The binder, an antibody Fv, covers a patch near the N-terminus of a PaaI family thioesterase from Ferrovibrio sp. This surface runs from a helix through a loop rich in threonine and proline to a second helical stretch.

Target: MDGLSFLRHLLDSGTTPPGIGHTLDFSLQAVDAGSVTLTARPSKAHYNPLGTVHGGYAATVLDGAMALALHSTLPAGQGYTTTALTIHYTRPMTAESAPLRAIGKLVQRGGRAASATAELFDAEGRLCAHGSSALMIFDIPAAKA

Starting design: VH: EVQLVESGGGLIQPGGSLRLSCAASGLSFYTNPMHWVRQAPGKGLEWVSVLLRSGKIKYADSVKGRFTISRNNSKNTLYLQMNSLRAEDTAIYYCARVQQPGGLSWGQGTLVTVSS VL: DIQMTQSPSSVSASVGDRVTITCRASQGIYWELAWYQQKPGKAPQLLIYAADFLESGVPPRFSGSGSGTDFTLTITSLQPEDFASYYCQQLGYGPRLTFGGGTKVEIK

Backbone model:
């Protein structure tokens, strides 16, 4: 299944992969080729010791949005991995900021490398964080018996 | 926590019509796909229909053209309109939704018996 | 559509026995397989999701394994309350659900 078809399956079926999105309570809200929207609902379990949403939580959501933006453009049989992640925080968040919305966009894709950006908004539409990433693309070895 | 409660089952003659309801409590289900699944007495589980998040609808071939799935979002209620009922439609009808990665939660079911 | 071949169709076993139930998908379904327990007169109850994740409240004697096309449900020490039918289910391709034929576990 190519990347766009796979992500649309997740959206249509209402399922999420078992993994960090399930653990941190964020999931796909919309997808087009090169563009994804995630929704996230952090809780007090995702706080830093000072009582706001941990920066790592926001970074993880933005990283997911950027990686899935690339994924949405890949043919079946290709994988990817993030090689650099840069995040800038502009507004603190709490559980009352939910639902959060992350918009990831593919900026450029070559044969083996890509770059993406993302923005994270609170429920009132205020920008809370943004970032960029570099990613590598590789061929997944064919499954062997 | 979302709970699903089916109703509207009963005894009906072949060729008859019946409408099943599935009431959801808790969070609204308008953002999640909803399924109907049936189980004939002593038999396995058979998928019947889905209303997708997008609003698209799919049916099993065995019921296409006879059954209609629909919803009322203000009442958090899913419906299955069953027309031209046949004896082989006799089953417990469950509504279900995805709740875990790849996994469903189920209502208690409602029995439909199609018999002369 | 994806065909789910579940075996055995029934098994008779004693308390304390190890029971293994298998499902094979006609094509790869990634991790998108669930197992259900259904007791007589009751709705199916989720046991295992995403092939090998145990649902909350399910005893640890239940486990799932497998990926791709071949999946297994194991009960390591059968208890009297485990008398039930068991079903696998996939959601890996398209919006349609496909169920295995079921396995009836009977306690001797």
């Amino acid at each position: 299944m190519d990347g766009l078809s796979f992500l649309r399956h997740l959206l249509d079926s209402g399922t999420t992969p078992p993994g960090i999105g399930h653990t941190l309570d964020f999931s796909l809200q919309a997808v087009d080729a090169g563009s994804v929207t995630l929704t996230a609902r952090p809780s007090k379990a995702h706080y830093n010791p000072l009582g706001t949403v941990h920066g790592g939580y926001a970074a993880t959501v933005l990283d997911g949005a950027m990686a899935l933006a690339l994924h949405s453009t890949l043919p079946a049989g290709q994988g990817y991995t993030t090689t650099a992640l840069t995040i800038h925080y502009t507004r603190p968040m709490t559980a009352e900021s939910a639902p959060l919305r992350a918009i990831g966009k593919l900026v450029q894709r070559g044969g083996r490398a890509a770059s993406a950006t993302a923005e994270l908004f609170d429920a009132e539409g205020r920008l809370c964080a943004h970032g960029s990433s570099a990613l590598m693309i590789f061929d997944i070895p064919a499954a062997k018996a | 926590e979302v709970q699903l409660v089916e109703s509207g089952g009963g005894l009906i003659q072949p060729g008859g019509s019946l409408r099943l309801s599935c009431a959801a409590s808790g969070l609204s289900f308008y953002t999640n796909p909803m399924h109907w699944v049936r189980q004939a007495p002593g038999k396995g589980l058979e998928w019947v229909s889905v209303l997708l998040r997008s609003g698209k609808i799919k049916y099993a071939d065995s019921v296409k053209g006879r059954f209609t799935i629909s919803r009322n979002n203000s009442k958090n209620t899913l419906y299955l309109q069953m027309n031209s009922l046949r004896a082989e439609d006799t089953a417990i009808y469950y509504c279900a939704r995805v709740q875990q990665p790849g996994g469903l939660s189920w209502g208690q079911g409602t029995l439909v018996t199609v018999s002369s | 559509d994806i065909q789910m071949t579940q075996s055995p169709s029934s098994v008779s076993a004693s308390v304390g026995d190890r029971v293994t139930i298998t499902c094979r998908a006609s094509q790869g379904i990634y991790w998108e397989l669930a197992w259900y327990q259904q007791k007589p007169g009751k709705a199916p109850q989720l046991l295992i999701y995403a092939a090998d994740f145990l649902e909350s409240g399910v005893p640890p004697r239940f486990s799932g394994s497998g990926s791709g096309t071949d999946f297994t449900l194991t009960i390591t020490s059968l208890q009297p309350e485990d008398f039930a039918s068991y079903y696998c289910q996939q959601l890996g391709y398209g919006p349609r659900l496909t169920f295995g034929g079921g396995t009836k576990v009977e306690i001797k």

All structures and outcomes here are computed, not measured. HC and LC mark the binder's heavy and light chains, each numbered sequentially, and residues without a prefix belong to the target.

## Trial 1

Problem: HC Arg53 rests against Leu11, and HC Val98 against Gly14 and Thr15. Do HC Arg53→Val and HC Val98→Ile cost us any binding?

Solution: Yes, predicted binding falls sharply, and the start remains the running best. No reliable complex emerges. Valine may lack arginine's reach, or isoleucine may crowd the target loop.

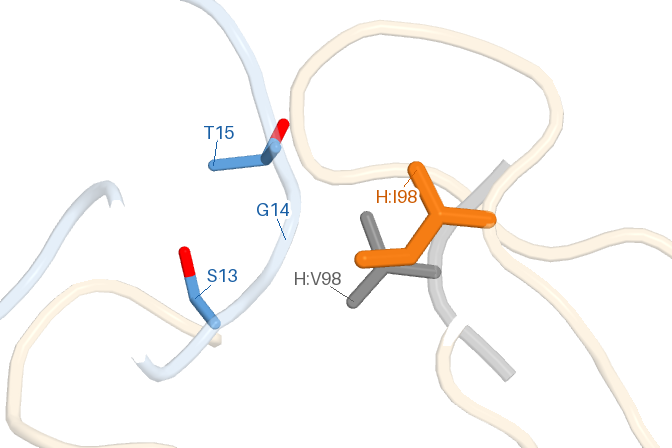
HC Val98→Ile near Ser13, Gly14 and Thr15, with the old side chain gray, the new one orange and target residues blue. These views use one predicted model apiece and draw its polar contacts as dashes; the text goes by what most predictions agree on, which may be fewer bonds.

## Trial 2

Problem: LC Leu91 sits against Ser13 and Thr15. Would the LC Leu91→Tyr variant bind weaker than the running best, or stronger?

Solution: Much weaker, the prediction says, so leucine stays. The binder's placement becomes uncertain, perhaps because a long, rigid ring fits poorly beside the loop.

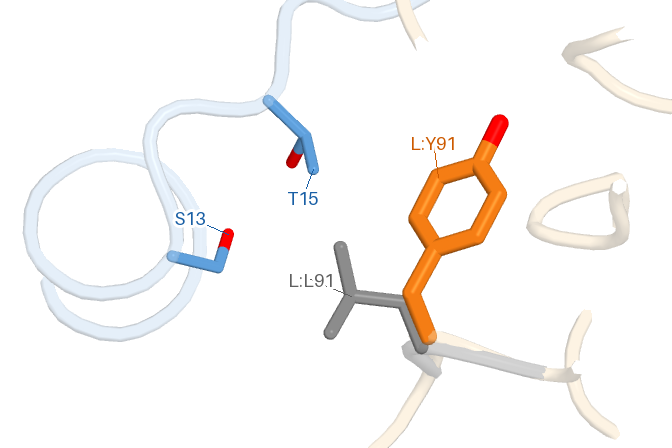
LC Leu91→Tyr beside Ser13 and Thr15.

## Trial 3

Problem: LC Tyr30 grazes Met1, LC Phe53 lies on Pro18, and LC Gly92 brushes His9. How do LC Tyr30→Trp, LC Phe53→Leu and LC Gly92→Val affect the favourability of binding?

Solution: It goes down steeply in the model, and all three are dropped. With no trustworthy pose, we can only suspect added bulk or the loss of a ring against Pro18.

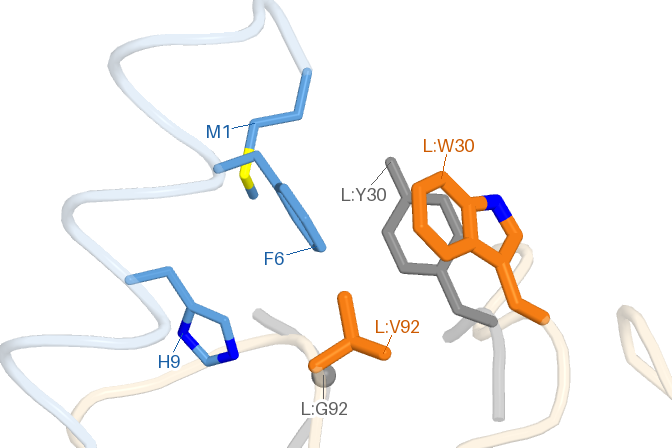
LC Tyr30→Trp and LC Gly92→Val, overlaid on the earlier design's pose, with Met1, Phe6 and His9.

## Trial 4

Problem: LC Tyr49 just reaches His22, and LC Ala50 contacts Pro18. Do LC Tyr49→Thr and LC Ala50→Leu cost us anything?

Solution: Yes, a large loss of binding is predicted, and neither is kept. The complex is not confidently placed. Leucine could crowd Pro18, or threonine fall short of His22.

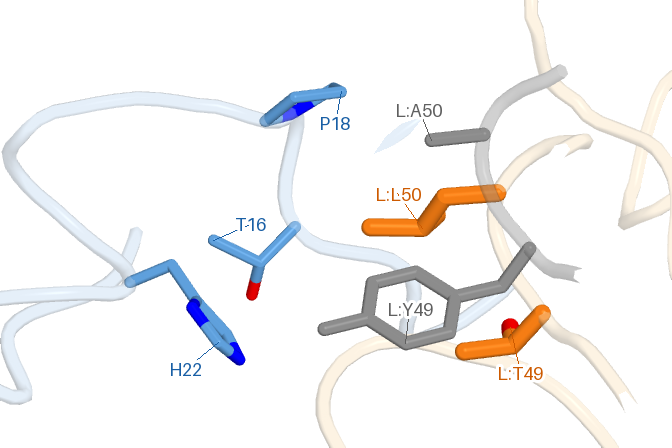
LC Ala50→Leu and LC Tyr49→Thr near Thr16, Pro18 and His22.

## Trial 5

Problem: HC Pro33 touches Ser13 and Gly14, while HC Pro101 touches Thr16, Pro17, Pro18 and His22. Would HC Pro33→Ala with HC Pro101→Trp bind weaker or stronger?

Solution: Stronger, by prediction, and this becomes the running best. The pose shifts, with HC Trp101 covering Thr16, Pro18, Gly21 and His22. HC Ala33 makes a backbone hydrogen bond with Ser13. HC Arg53 gains hydrogen bonds to Leu11 and Asp12, and HC Asn32 to Gly14, while those from HC Gln100 to His22 and LC Glu32 to His9 disappear. The broad indole and the backbone NH that proline lacked could both contribute.

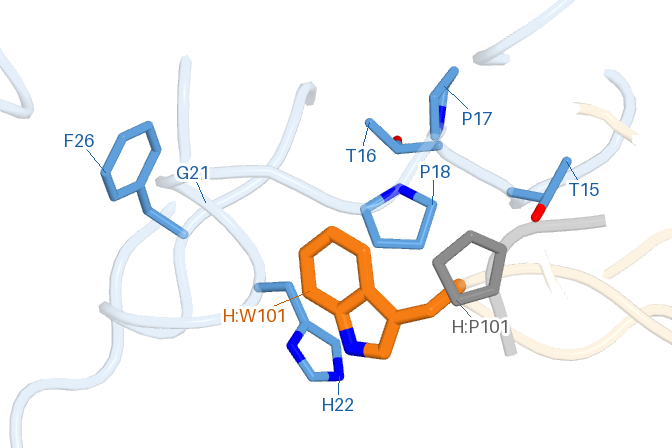
HC Pro101→Trp among Thr16, Pro17, Pro18, Gly21 and His22.

## Trial 6

Problem: HC Phe29 has no lasting target contact. How does HC Phe29→Ile affect the favourability of binding?

Solution: It goes up in the model, giving a new running best. Isoleucine makes no steady contact either, but HC Trp101 now reaches Pro17, and LC Trp31 packs against Thr15 and Thr16. Hydrogen bonds to His9, Ser13 and Gly14 are lost. The effect is presumably indirect, perhaps through the shape of the binder's loop.

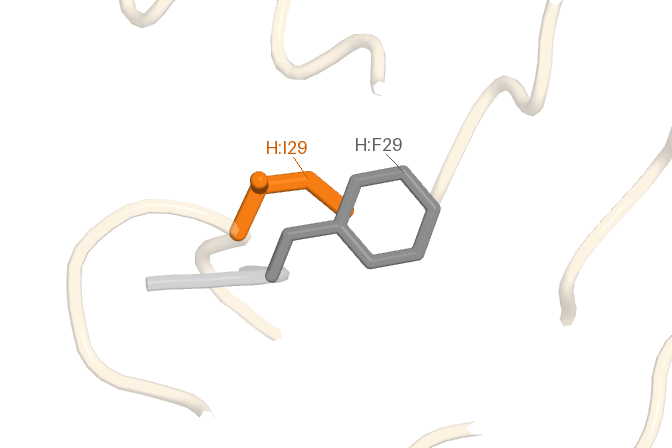
HC Phe29→Ile, with no target residue close enough to draw.

## Trial 7

Problem: HC Ala33 touches Ser13, HC Leu52 touches Asp12, and HC Trp101 spans Thr16 to Pro18, Gly21 and His22. Do HC Ala33→Leu, HC Leu52→Asn and HC Trp101→Lys cost us binding?

Solution: Yes, a great deal is predicted to go, so the running best stands. No dependable pose is found. Lysine is a poor replacement for a flat ring against prolines, though any of the three may be responsible.

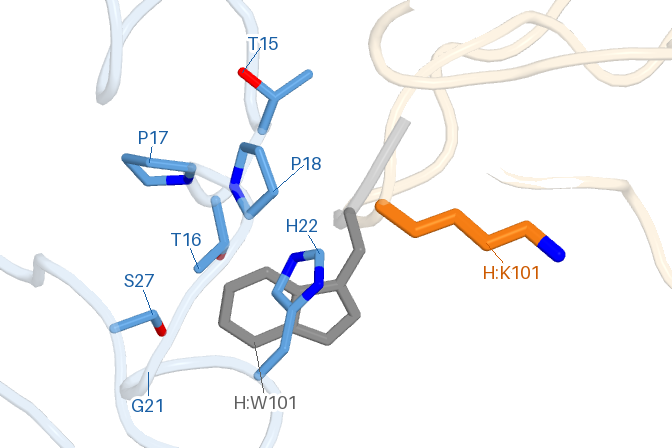
HC Trp101→Lys near Thr16, Pro17, Pro18, Gly21 and His22.

## Trial 8

Problem: HC Val98 contacts Thr15, HC Trp101 covers the prolines and His22, and the HC Gly102 backbone hydrogen-bonds to Thr15. Would HC Val98→His, HC Trp101→Leu and HC Gly102→Tyr together bind weaker or stronger?

Solution: Far weaker, the model suggests, and none is retained. The docking is uncertain. Two larger residues may crowd Thr15, while leucine offers less surface than tryptophan.

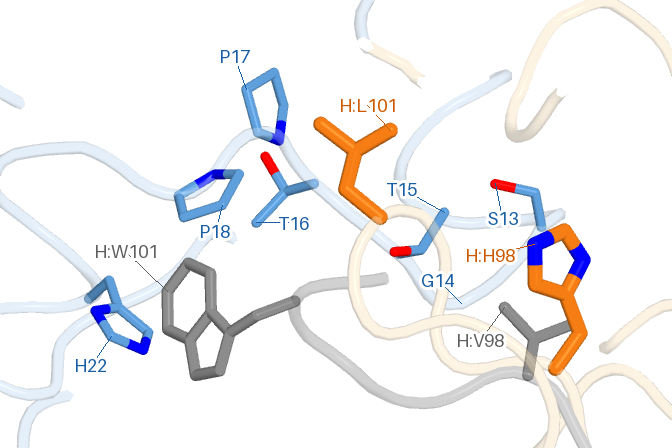
HC Trp101→Leu and HC Val98→His, overlaid on the earlier design's pose, with Ser13 through Pro18 and His22.

## Trial 9

Problem: HC Tyr30 makes no steady contact, and HC Leu52 leans on Asp12. How do HC Tyr30→Ser and HC Leu52→Ala affect the favourability of binding?

Solution: It is about unchanged in the prediction, and the running best stays. HC Ser30 remains off the target, and HC Ala52 only skims Asp12. HC Arg53 gains contact with Gly14, while LC Tyr49 loses its hydrogen bond to His22. Neither large side chain appears essential.

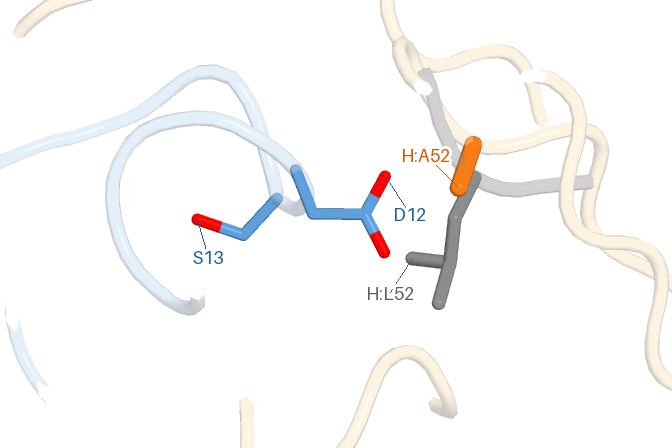
HC Leu52→Ala beside Asp12 and Ser13.

## Trial 10

Problem: HC Leu52 still lies against Asp12. Does HC Leu52→Pro cost us anything?

Solution: Yes, predicted binding is lost, so proline is not adopted. It touches Asp12, but LC Trp31 loses Thr15 and Thr16. Proline's constrained backbone may tilt the binder slightly.

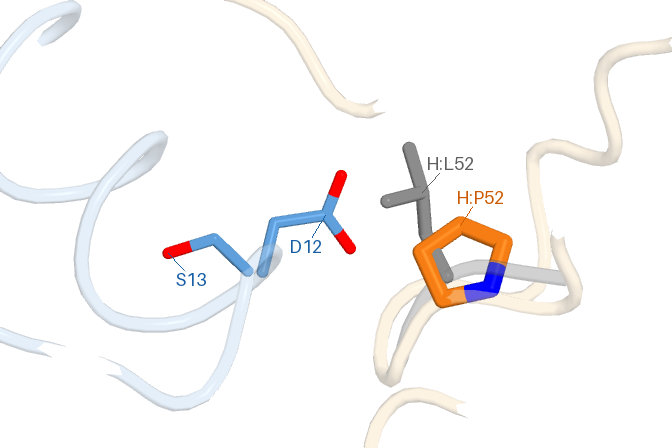
HC Leu52→Pro beside Asp12 and Ser13.

## Trial 11

Problem: HC Leu52 contacts Asp12, whereas HC Tyr30 and LC Pro95 have no steady partner. Would HC Tyr30→Ser, HC Leu52→Ala and LC Pro95→Leu together bind weaker or stronger?

Solution: Stronger, the model indicates, and all three enter the running best. LC Leu95 packs against Asp12 and Ser13, and HC Ala52 against Asp12. HC Arg53 picks up Gly14, and LC Tyr30 picks up Pro17. The HC pair alone was neutral in trial 9, so the gain probably comes from leucine reaching surface that proline could not.

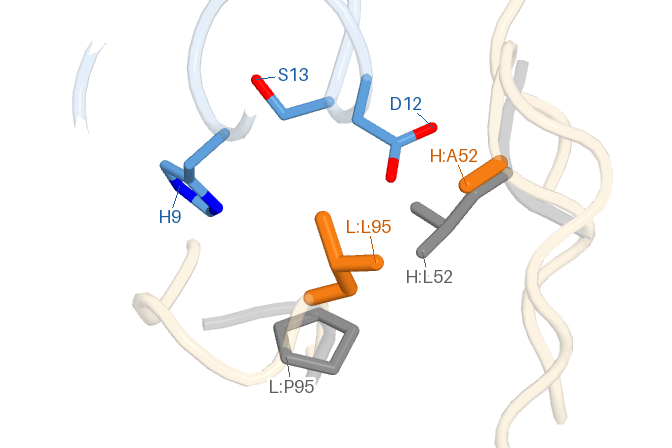
LC Pro95→Leu and HC Leu52→Ala near His9, Asp12 and Ser13.

## Trial 12

Problem: HC Ser54 hydrogen-bonds to Asp12 through both backbone and side chain. How does HC Ser54→Lys affect the favourability of binding?

Solution: The model leaves it roughly unaffected, and serine stays. Lysine lies along Leu11 and Asp12 without forming a salt bridge. That packing may offset the lost hydrogen bonds.

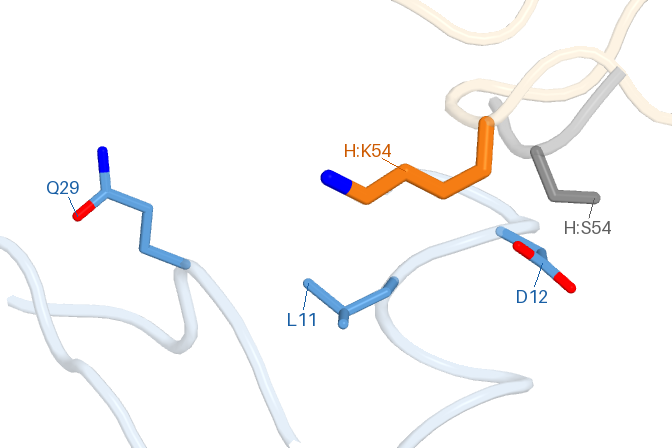
HC Ser54→Lys near Leu11, Asp12 and Gln29.

## Trial 13

Problem: HC Ala52 sits against Asp12. Does HC Ala52→Gln cost us binding?

Solution: Yes, binding is predicted to weaken, and alanine remains. Glutamine touches Asp12 but gains no hydrogen bond. Since leucine was tolerated here, an unsatisfied polar amide is a likelier cause than size.

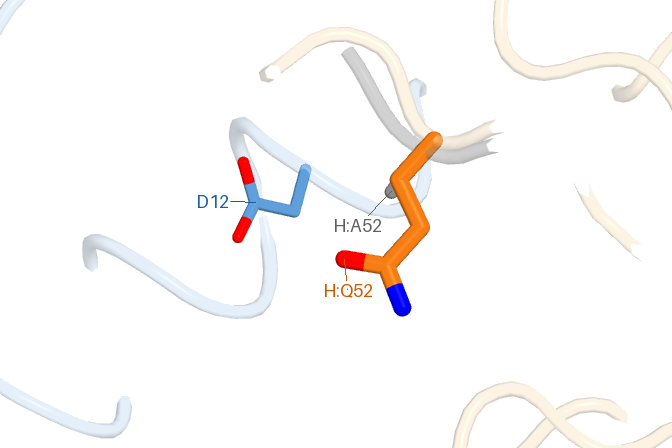
HC Ala52→Gln beside Asp12.

## Trial 14

Problem: HC Ser54 hydrogen-bonds to Asp12, LC Tyr30 rests on Pro17, and LC Leu91 now only grazes Ser13 and Thr15. Would HC Ser54→Ile, LC Tyr30→Phe and LC Leu91→Tyr together bind weaker or stronger?

Solution: Much weaker, by prediction, so the running best holds. HC Ile54 keeps the backbone bond to Asp12 but not the side-chain one, and HC Lys56 loses its salt bridge there. LC Phe30 leaves Pro17, and LC Tyr91 meets Thr15 as LC Trp31 loses both threonines. Trial 2 makes LC Tyr91 a suspect, although the others may add to the loss.

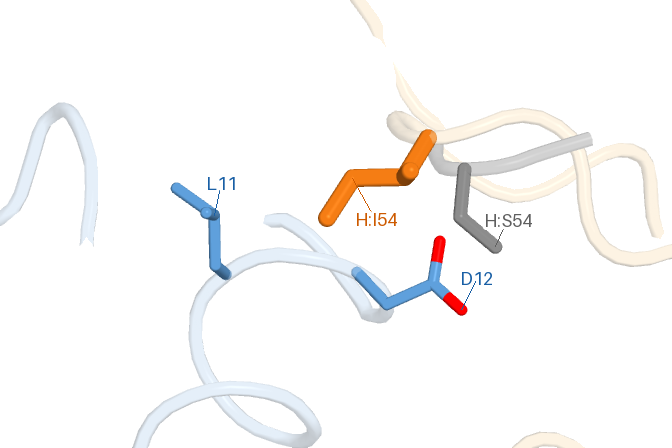
HC Ser54→Ile beside Leu11 and Asp12.

## Trial 15

Problem: HC Trp101 covers Thr16 to Pro18, Gly21, His22 and Ser27. LC Tyr93 contacts Met1 and His9, and LC Leu95 contacts Asp12 and Ser13. How do HC Trp101→Arg, LC Tyr93→Glu and LC Leu95→Gly affect the favourability of binding?

Solution: Computed favourability drops greatly, and none is kept. HC Arg101 retains only His22, LC Glu93 scarcely meets His9, and LC Gly95 has no steady contact. HC Arg53 also loses its backbone links to Leu11 and Asp12. Stripping three packing side chains at once probably outweighs the few contacts gained elsewhere.

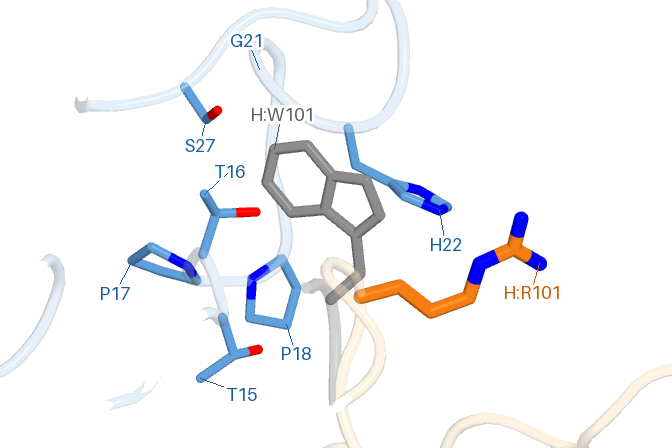
HC Trp101→Arg near Thr16, Pro17, Pro18, His22 and Ser27.

## Trial 16

Problem: HC Arg53 lies across Leu11, Asp12 and Gly14, hydrogen-bonding to the Leu11 backbone and, through its own backbone, to Asp12. Does HC Arg53→Leu cost us anything?

Solution: Yes, predicted binding declines, and arginine stays. Leucine keeps its packing and a backbone bond with Asp12 but loses Leu11 and Gly14, while LC Tyr30 and LC Trp31 each lose a proline contact. Arginine's length and hydrogen-bonding tip seem to suit this helix end.

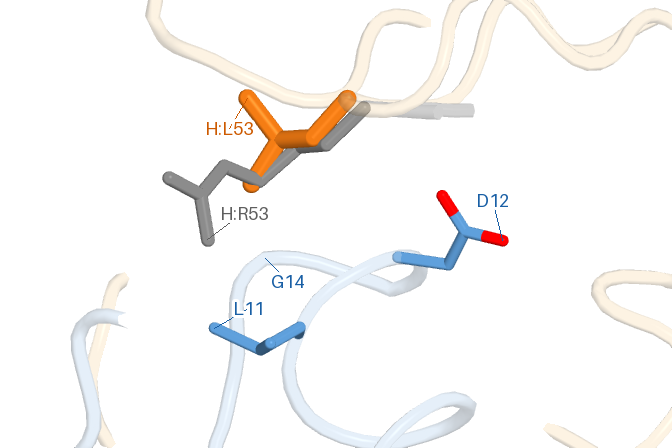
HC Arg53→Leu near Leu11, Asp12 and Gly14.

## What the target wants

The best design overall comes from trial 11 and is predicted, with a confident interface, to bind far better than the start. It carries HC Phe29→Ile, HC Tyr30→Ser, HC Pro33→Ala, HC Leu52→Ala, HC Pro101→Trp and LC Pro95→Leu.

Final design: VH: EVQLVESGGGLIQPGGSLRLSCAASGLSISTNAMHWVRQAPGKGLEWVSVLARSGKIKYADSVKGRFTISRNNSKNTLYLQMNSLRAEDTAIYYCARVQQWGGLSWGQGTLVTVSS VL: DIQMTQSPSSVSASVGDRVTITCRASQGIYWELAWYQQKPGKAPQLLIYAADFLESGVPPRFSGSGSGTDFTLTITSLQPEDFASYYCQQLGYGLRLTFGGGTKVEIK

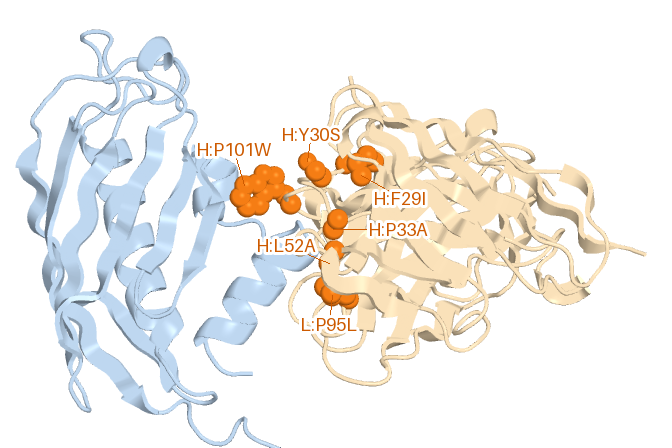
The final complex, with the target pale blue, the binder pale orange and side chains that differ from the start as orange spheres.

The predictions favor aromatic cover over Pro17, Pro18 and His22, supplied by HC Trp101 and LC Tyr30, Trp31, Tyr49 and Phe53. Thr15 takes backbone hydrogen bonds from HC Gln99, Gln100 and Gly102, while LC Tyr93 covers Met1 and His9.

Around Leu11, Asp12 and Ser13, they favor the long hydrogen-bond donor HC Arg53, a salt bridge from HC Lys56, and nonpolar packing from LC Leu95. HC 54 accepts serine or lysine, and HC 52 alanine or leucine. Away from the interface, isoleucine is preferred to phenylalanine at HC 29.

They disfavor tyrosine at LC 91, proline or glutamine at HC 52, and leucine at HC 53. Every variant that replaced HC Trp101 or enlarged HC Val98, HC Gly102, LC Ala50 or LC Gly92 also fared poorly, but each carried other substitutions, so those warnings are less certain.